A helical minibinder against an acidic patch on a secreted protein

The surface covered by the binder was a patch of helices and loops on a secreted protein, where acidic side chains lay beside exposed nonpolar ones and a glutamine. The binder, a minibinder of 84 residues, met it with its second and third helices. All structures and outcomes described here came from model predictions, and none was measured in an experiment.

Target sequence, possibly one domain of the protein: MVTDQPVAVLPPAADGGRRVRIGGRYVGIAYGLLDVAAFVQEAGLQDWDEMDVVQSSLIDWQGGGPEAWGT

Starting binder sequence: SEEFKRRAFEFFRENPGFKEFLEESYNEREEIYYFLRGMRKAAKESGASEEVVEEIEREMRKVFNEMMMIKFLLSLQKEYERAQ

In silico complex, binder last:
């Protein structure tokens, strides 16, 4: 599914990580909210912390929200 | 986790106002978080010691962790509603 949001965090994979796409381009695997924040900042968005990641409407959380990490 | 989910669903059934309580609790903590973030920024800009900044950051972490627990419970509440 193509999303209107510039950031997509895919469902948790078997390895416990979540693939992240920005602008439709795969940018890496996040293992927590700080990893997502780092990816977003590398893509040019200003000083993001975990709260910005959780609250931003720019992120499409697929297969589980920002609370769904691990096991 | 399935046992926890089952016990949580029983609680949700017995406490129909709990969802609204969770939502209000989240909003209150959101306000506190942003207030603390503003305090951290002001402290850094005024040259406060690392110890002062770290204390603010510890409080931010605590509030954020509470918010993530609330968000998890709200996700379980949504599952409960769908199962009804």
């Amino acid at each position: 599914m193509v999303t209107d949001q510039p950031v997509a965090v895919l469902p948790p994979a078997a390895d416990g990580g979540r693939r992240v796409r920005i602008g439709g381009r795969y940018v890496g695997i996040a293992y927590g909210l700080l990893d997502v924040a780092a990816f977003v900042q590398e893509a040019g968005l200003q000083d993001w912390d975990e709260m910005d990641v959780v609250q931003s409407s720019l992120i499409d959380w697929q297969g589980g929200g920002p609370e769904a990490w691990g096991t | 986790s399935e046992e926890f989910k089952r016990r949580a669903f029983e609680f949700f059934r017995e406490n129909p106002g709990f969802k609204e309580f969770l939502e209000e609790s989240y909003n209150e903590r959101e306000e506190i978080y942003y207030f603390l973030r503003g305090m951290r920024k002001a402290a850094k800009e005024s040259g406060a010691s690392e110890e002062v900044v770290e204390e603010i950051e510890r409080e931010m972490r605590k509030v954020f962790n509470e918010m993530m627990m609330i968000k998890f419970l709200l996700s379980l509440q949504k599952e409960y509603e769908r199962a009804q």

At the outset, the binder's helix 2 faced target D49, M51, D52 and Q55, while helix 3 lay across target L33, E50, M51, V54, P66 and E67. Each design was made by editing the baseline, the best binder up to that point, and was compared with it.

The first design changed R to Y at position 37, R to N at position 61 and M to H at position 68. R37 had formed salt bridges with target D49 and D52, R61 had paired with target E50, and M68 had rested against target L33, P66 and E67. Computed binding went down sharply, and the binder could not be reliably placed. Lost charge pairing and lost nonpolar contact were both plausible causes.

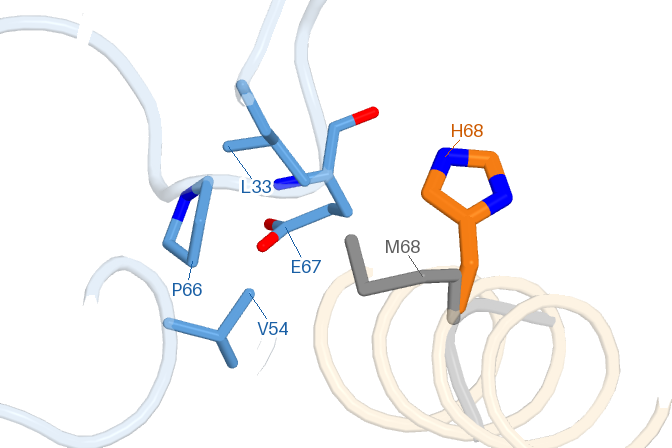
M to H at position 68, overlaid on the baseline pose, with the old side chain gray, the new one orange and target L33, V54, P66 and E67 blue. Only one of the repeated predictions is pictured each time, with dashes for its possible hydrogen bonds; the text goes by what most predictions agree on, which may be fewer bonds.

The next design combined Y to D at position 33, M to F at position 67 and F to Y at position 72. Y33 had hydrogen-bonded to target D49 and, like M67, touched target M51, while F72 had met target E67. Computed binding fell steeply, leaving no dependable model of the complex. An aspartate facing an acidic surface may have been repelled, though that edit was not tested alone.

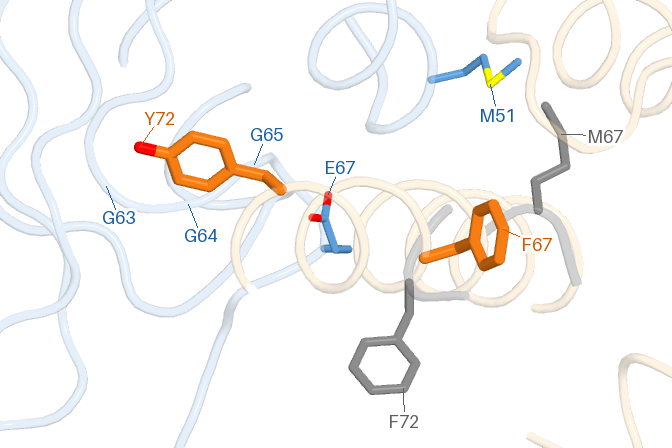
F to Y at position 72 and M to F at position 67, overlaid on the baseline pose near target M51, G63 to G65 and E67.

E to R at position 24 reversed a charge on helix 2, at a residue with no steady hold on the target. Computed binding stayed about level. The arginine found no lasting partner either.

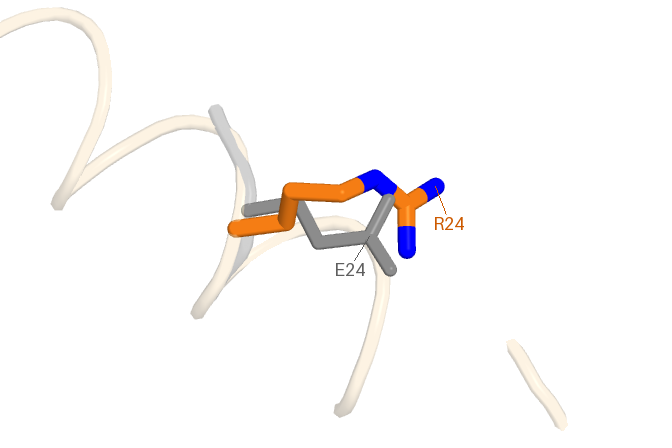
E to R at position 24, with no target residue close enough to draw.

R to K at position 37 replaced the partner of target D49 and D52 with another positive residue. Computed binding went far down, and no clear binding arrangement emerged. In this baseline, the broad guanidinium group of arginine may have been needed to hold both carboxylates.

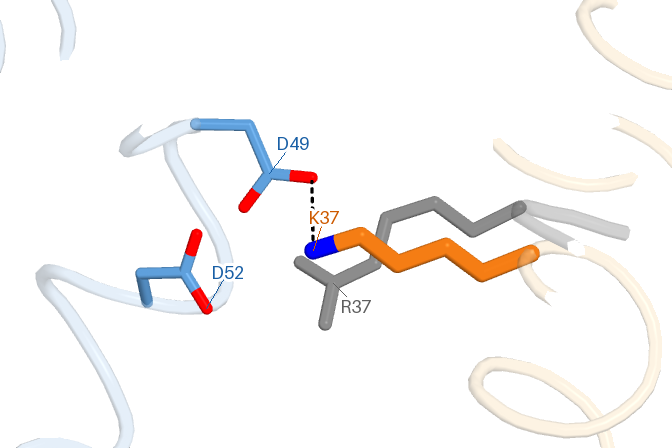
R to K at position 37, beside target D49 and D52.

F to Y at position 72, now alone, added a hydroxyl to the ring lying against target E67. There was little change in computed binding. The tyrosine only grazed that glutamate, suggesting that the contact mattered little.

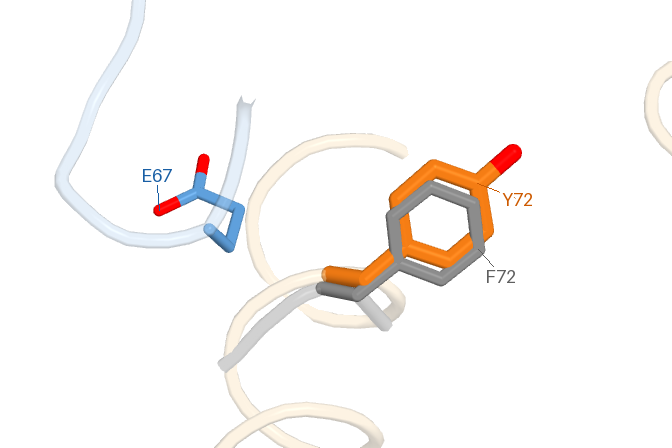
F to Y at position 72, beside target E67.

M to Y at position 60 enlarged a helix 3 residue that had just brushed target D49. Computed binding went down. The tyrosine made no steady contact, binder E30 lost its packing against target M51, and binder R37 gained packing against target D49. These shifts did not clearly explain the loss.

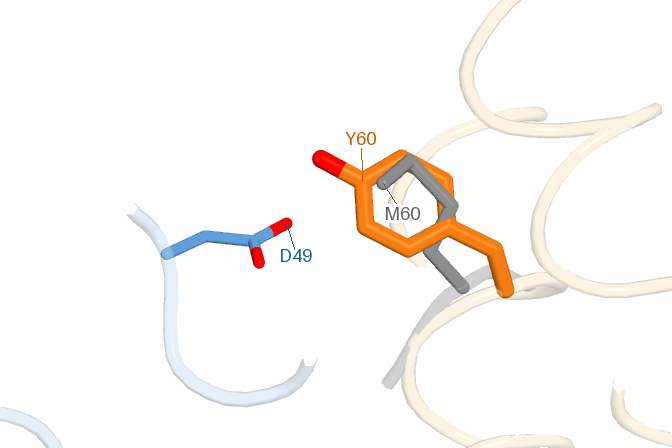
M to Y at position 60, near target D49.

Another design changed R to K at position 61, F to V at position 64 and M to W at position 67. R61 had paired with target E50, F64 had sat among target L33, E50, M51 and V54, and M67 had touched target M51. Computed binding dropped heavily, and the binder's placement became uncertain. Shrinking one central side chain while enlarging its neighbor probably spoiled the fit.

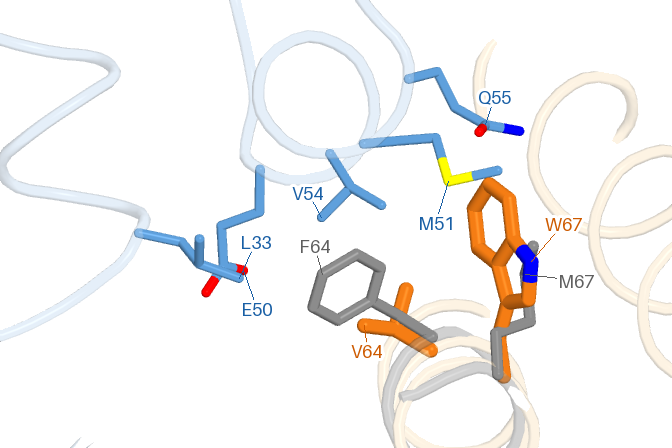
F to V at position 64 and M to W at position 67, overlaid on the baseline pose near target L33, E50, M51, V54 and Q55.

R to E at position 61 turned the salt-bridge partner of target E50 into a like charge. Computed binding held roughly steady. The glutamate made no lasting contact, so the bridge appeared dispensable.

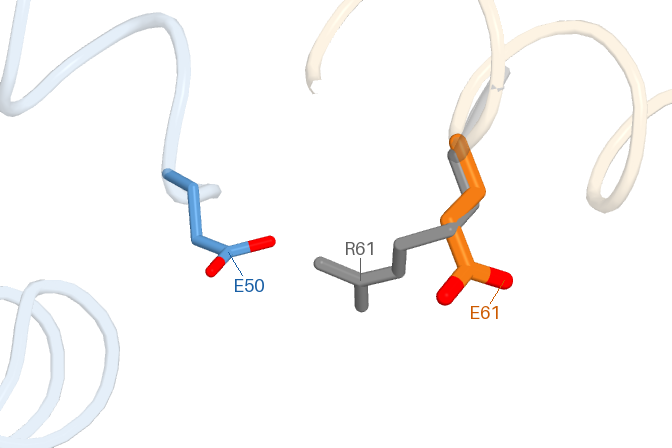
R to E at position 61, near target E50.

M to H at position 67 put a polar ring where methionine had leaned on target M51. Computed binding went up, and this design became the baseline. H67 kept that contact and added a hydrogen bond to target Q55, the likely source of the gain. Nearby, binder E30 moved its packing from target M51 to Q55, binder K71 traded target V54 for E67, and binder Y33 gained packing against target D49.

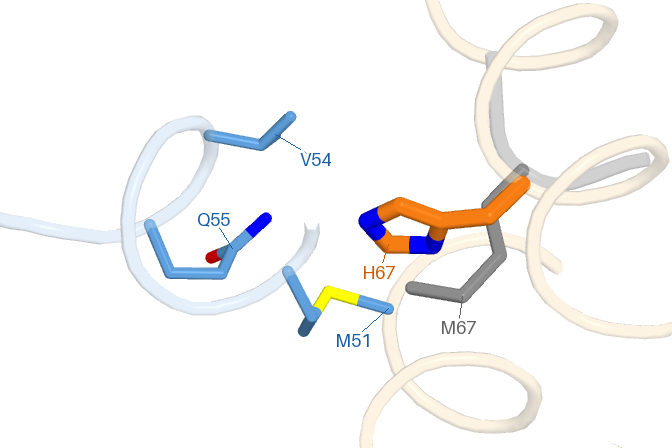
M to H at position 67, beside target M51, V54 and Q55.

With H67 carried forward, a design changed Y to F at position 26, Y to F at position 34 and R to I at position 61. Y26 had hydrogen-bonded to target Q55, Y34 had touched target M51, and R61 had paired with target E50. A large fall in computed binding followed, with no trustworthy complex. Since R61 had earlier seemed dispensable, suspicion fell on the missing hydroxyls, although neither was removed alone.

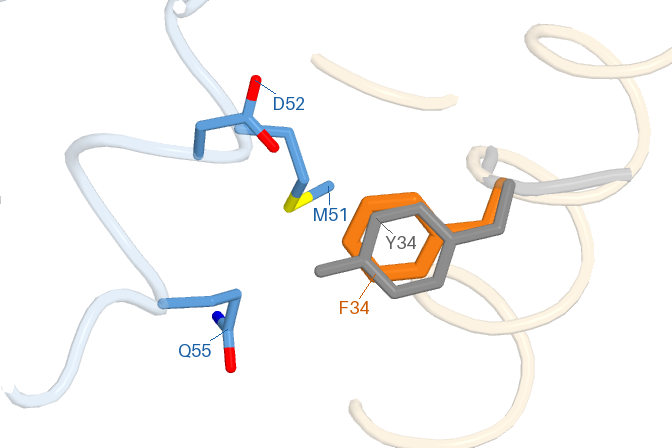
Y to F at position 34, overlaid on the baseline pose near target M51, D52 and Q55.

F to R at position 64 came with K to Y at position 71 and F to N at position 72. F64 had covered target L33, E50, M51 and V54, K71 had lain along target P66 and E67, and F72 had skimmed target E67. Computed binding went down steeply, and the model settled on no clear pose. A charge placed against the nonpolar cluster was a plausible cause among the three edits.

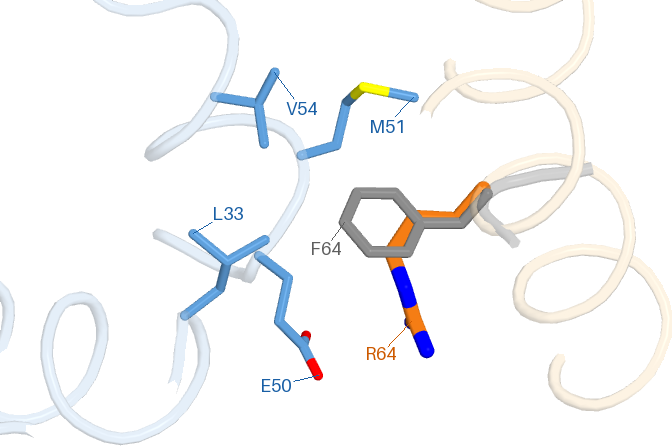
F to R at position 64, among target L33, E50, M51 and V54.

Y to W at position 33 enlarged a ring that had touched target D49 and M51 and hydrogen-bonded to the former. Computed binding dropped a long way. Tryptophan lay against target D49, E50 and M51 but made no hydrogen bond, suggesting that broader contact could not replace the tyrosine hydroxyl.

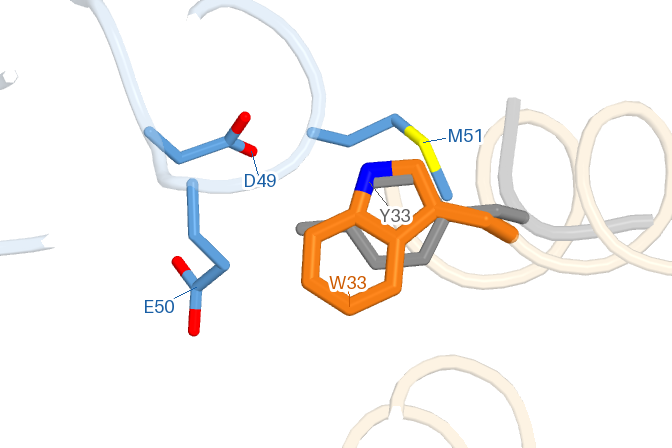
Y to W at position 33, beside target D49, E50 and M51.

R to P at position 37 again replaced the partner of target D49 and D52. Computed binding went far down, with no reliable placement. Proline cannot form salt bridges and may also have distorted helix 2.

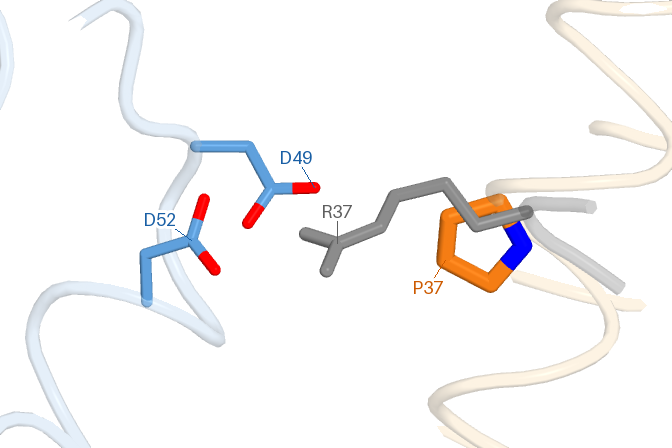
R to P at position 37, overlaid on the baseline pose near target D49 and D52.

The following design changed E to I at position 30, M to D at position 68 and K to M at position 71. E30 had touched target Q55, M68 had spanned target L33, V54, P66 and E67, and K71 had shared the latter two. Computed binding went down. I30 and M71 kept their predecessors' contacts while D68 kept none, which pointed to the short, charged aspartate without proving it responsible.

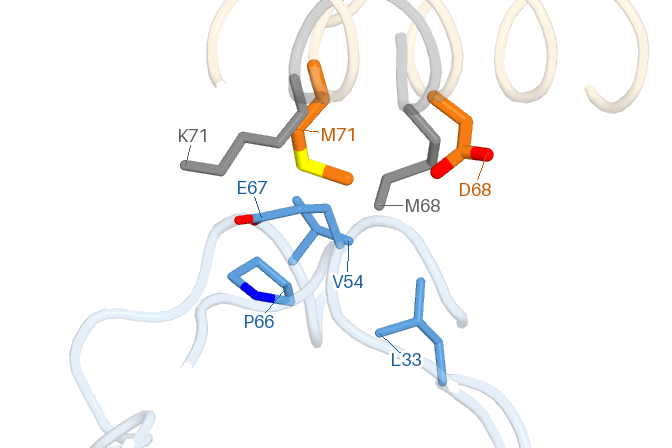
K to M at position 71 and M to D at position 68, near target L33, V54, P66 and E67.

F to D at position 64 exchanged the ring among target L33, E50, M51 and V54 for a small acid. Computed binding fell sharply, and no convincing complex remained. Aspartate presumably left the nonpolar cluster uncovered while bringing a like charge near target E50.

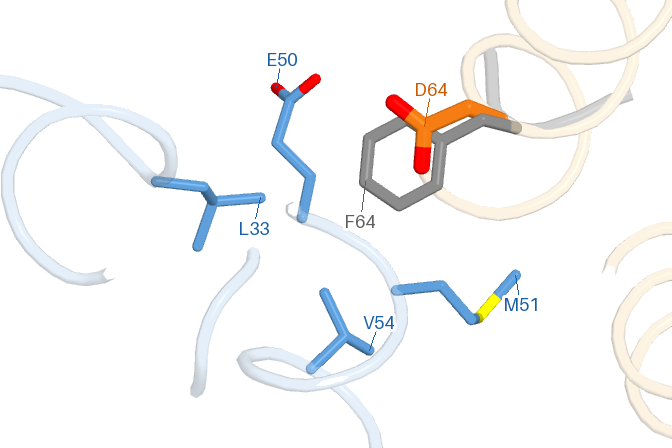
F to D at position 64, overlaid on the baseline pose among target L33, E50, M51 and V54.

E to V at position 30 was joined by K to V at position 71 and S to A at position 75. E30 had rested on target Q55, K71 on target P66 and E67, and S75 had scarcely reached target E67. Computed binding rose, and all three edits entered the baseline. V30 lay against target Q55, and V71 and A75 against target E67, while binder M68 lost touch with target P66. Compact nonpolar groups may have suited the methylene stems of the glutamine and glutamate, but no single edit could be credited.

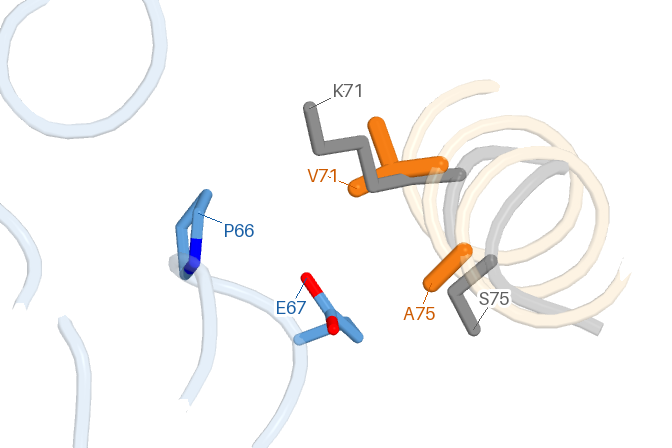
K to V at position 71 and S to A at position 75, beside target P66 and E67.

From that baseline came N to D at position 27, R to L at position 40 and F to T at position 72. Of the old residues, only F72 had steadily touched the target, at E67. Computed binding was essentially unchanged. D27 and L40 made no steady contact, T72 grazed target E67, and binder R61 regained its bridge to target E50.

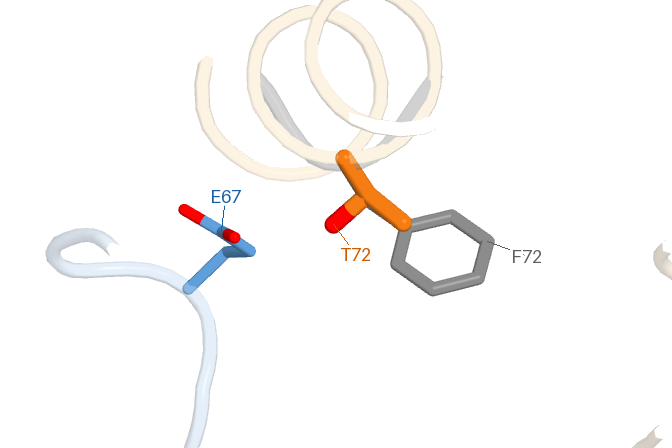
F to T at position 72, near target E67.

Y to K at position 34 replaced a ring lying against target M51 and Q55. Computed binding went down. Lysine hardly reached target Q55, and binder H67 lost its hydrogen bond to that residue. The ring had probably both covered the methionine and supported the neighboring bond.

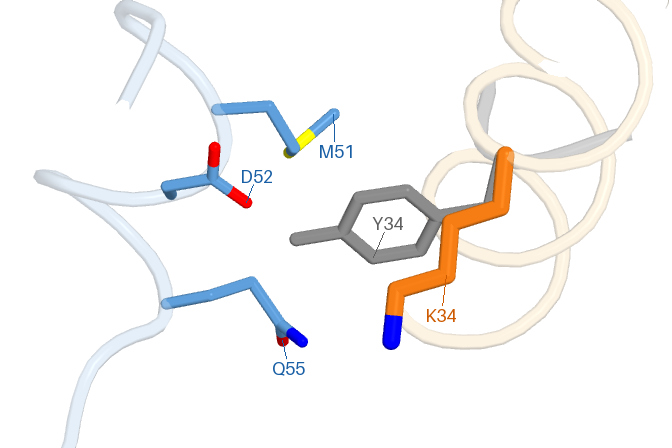
Y to K at position 34, near target M51, D52 and Q55.

A further design changed R to A at position 7, R to K at position 37 and F to T at position 72. R7, on helix 1, had made no steady target contact, R37 had bridged target D49 and D52, and F72 had touched target E67. Computed binding remained about the same. K37 kept both salt bridges, A7 stayed unengaged, T72 brushed target E67, and binder Y34 gained a hydrogen bond to the backbone of target D52. The improved interface may have accommodated a lysine that the starting one could not, although the accompanying edits might also have contributed.

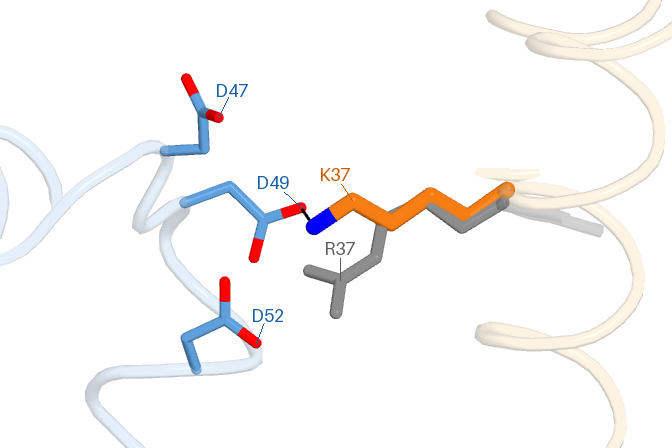
R to K at position 37, near target D47, D49 and D52.

The best design overall carried four edits: E to V at position 30, M to H at position 67, K to V at position 71 and S to A at position 75. Its computed binding was far above that of the start, and its interface was predicted with confidence.

Final binder sequence: SEEFKRRAFEFFRENPGFKEFLEESYNERVEIYYFLRGMRKAAKESGASEEVVEEIEREMRKVFNEHMMIVFLLALQKEYERAQ

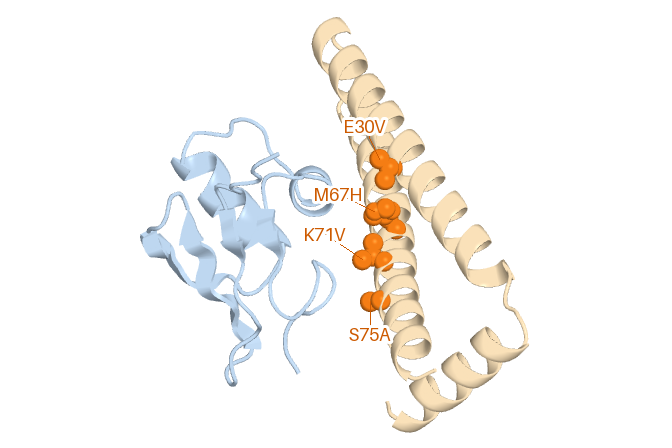
The whole final complex, with the target pale blue, the binder pale orange and the side chains that differ from the start as orange spheres.

On helix 3, the predictions favored large nonpolar side chains, F64 and M68, over the cluster of target L33, M51 and V54, with H67 both touching target M51 and hydrogen-bonding to target Q55. On helix 2 they favored tyrosines: Y26 bonding to target Q55, Y33 bonding to target D49, and Y34 covering target M51. Target D49 and D52 called for a positive residue at position 37, with arginine more dependable than lysine. Small nonpolar residues at positions 30, 71 and 75 were favored as a group, while positions 24, 61 and 72 tolerated change. The predictions argued against charges facing the nonpolar cluster, proline at position 37, and larger aromatic replacements at positions 33 and 60.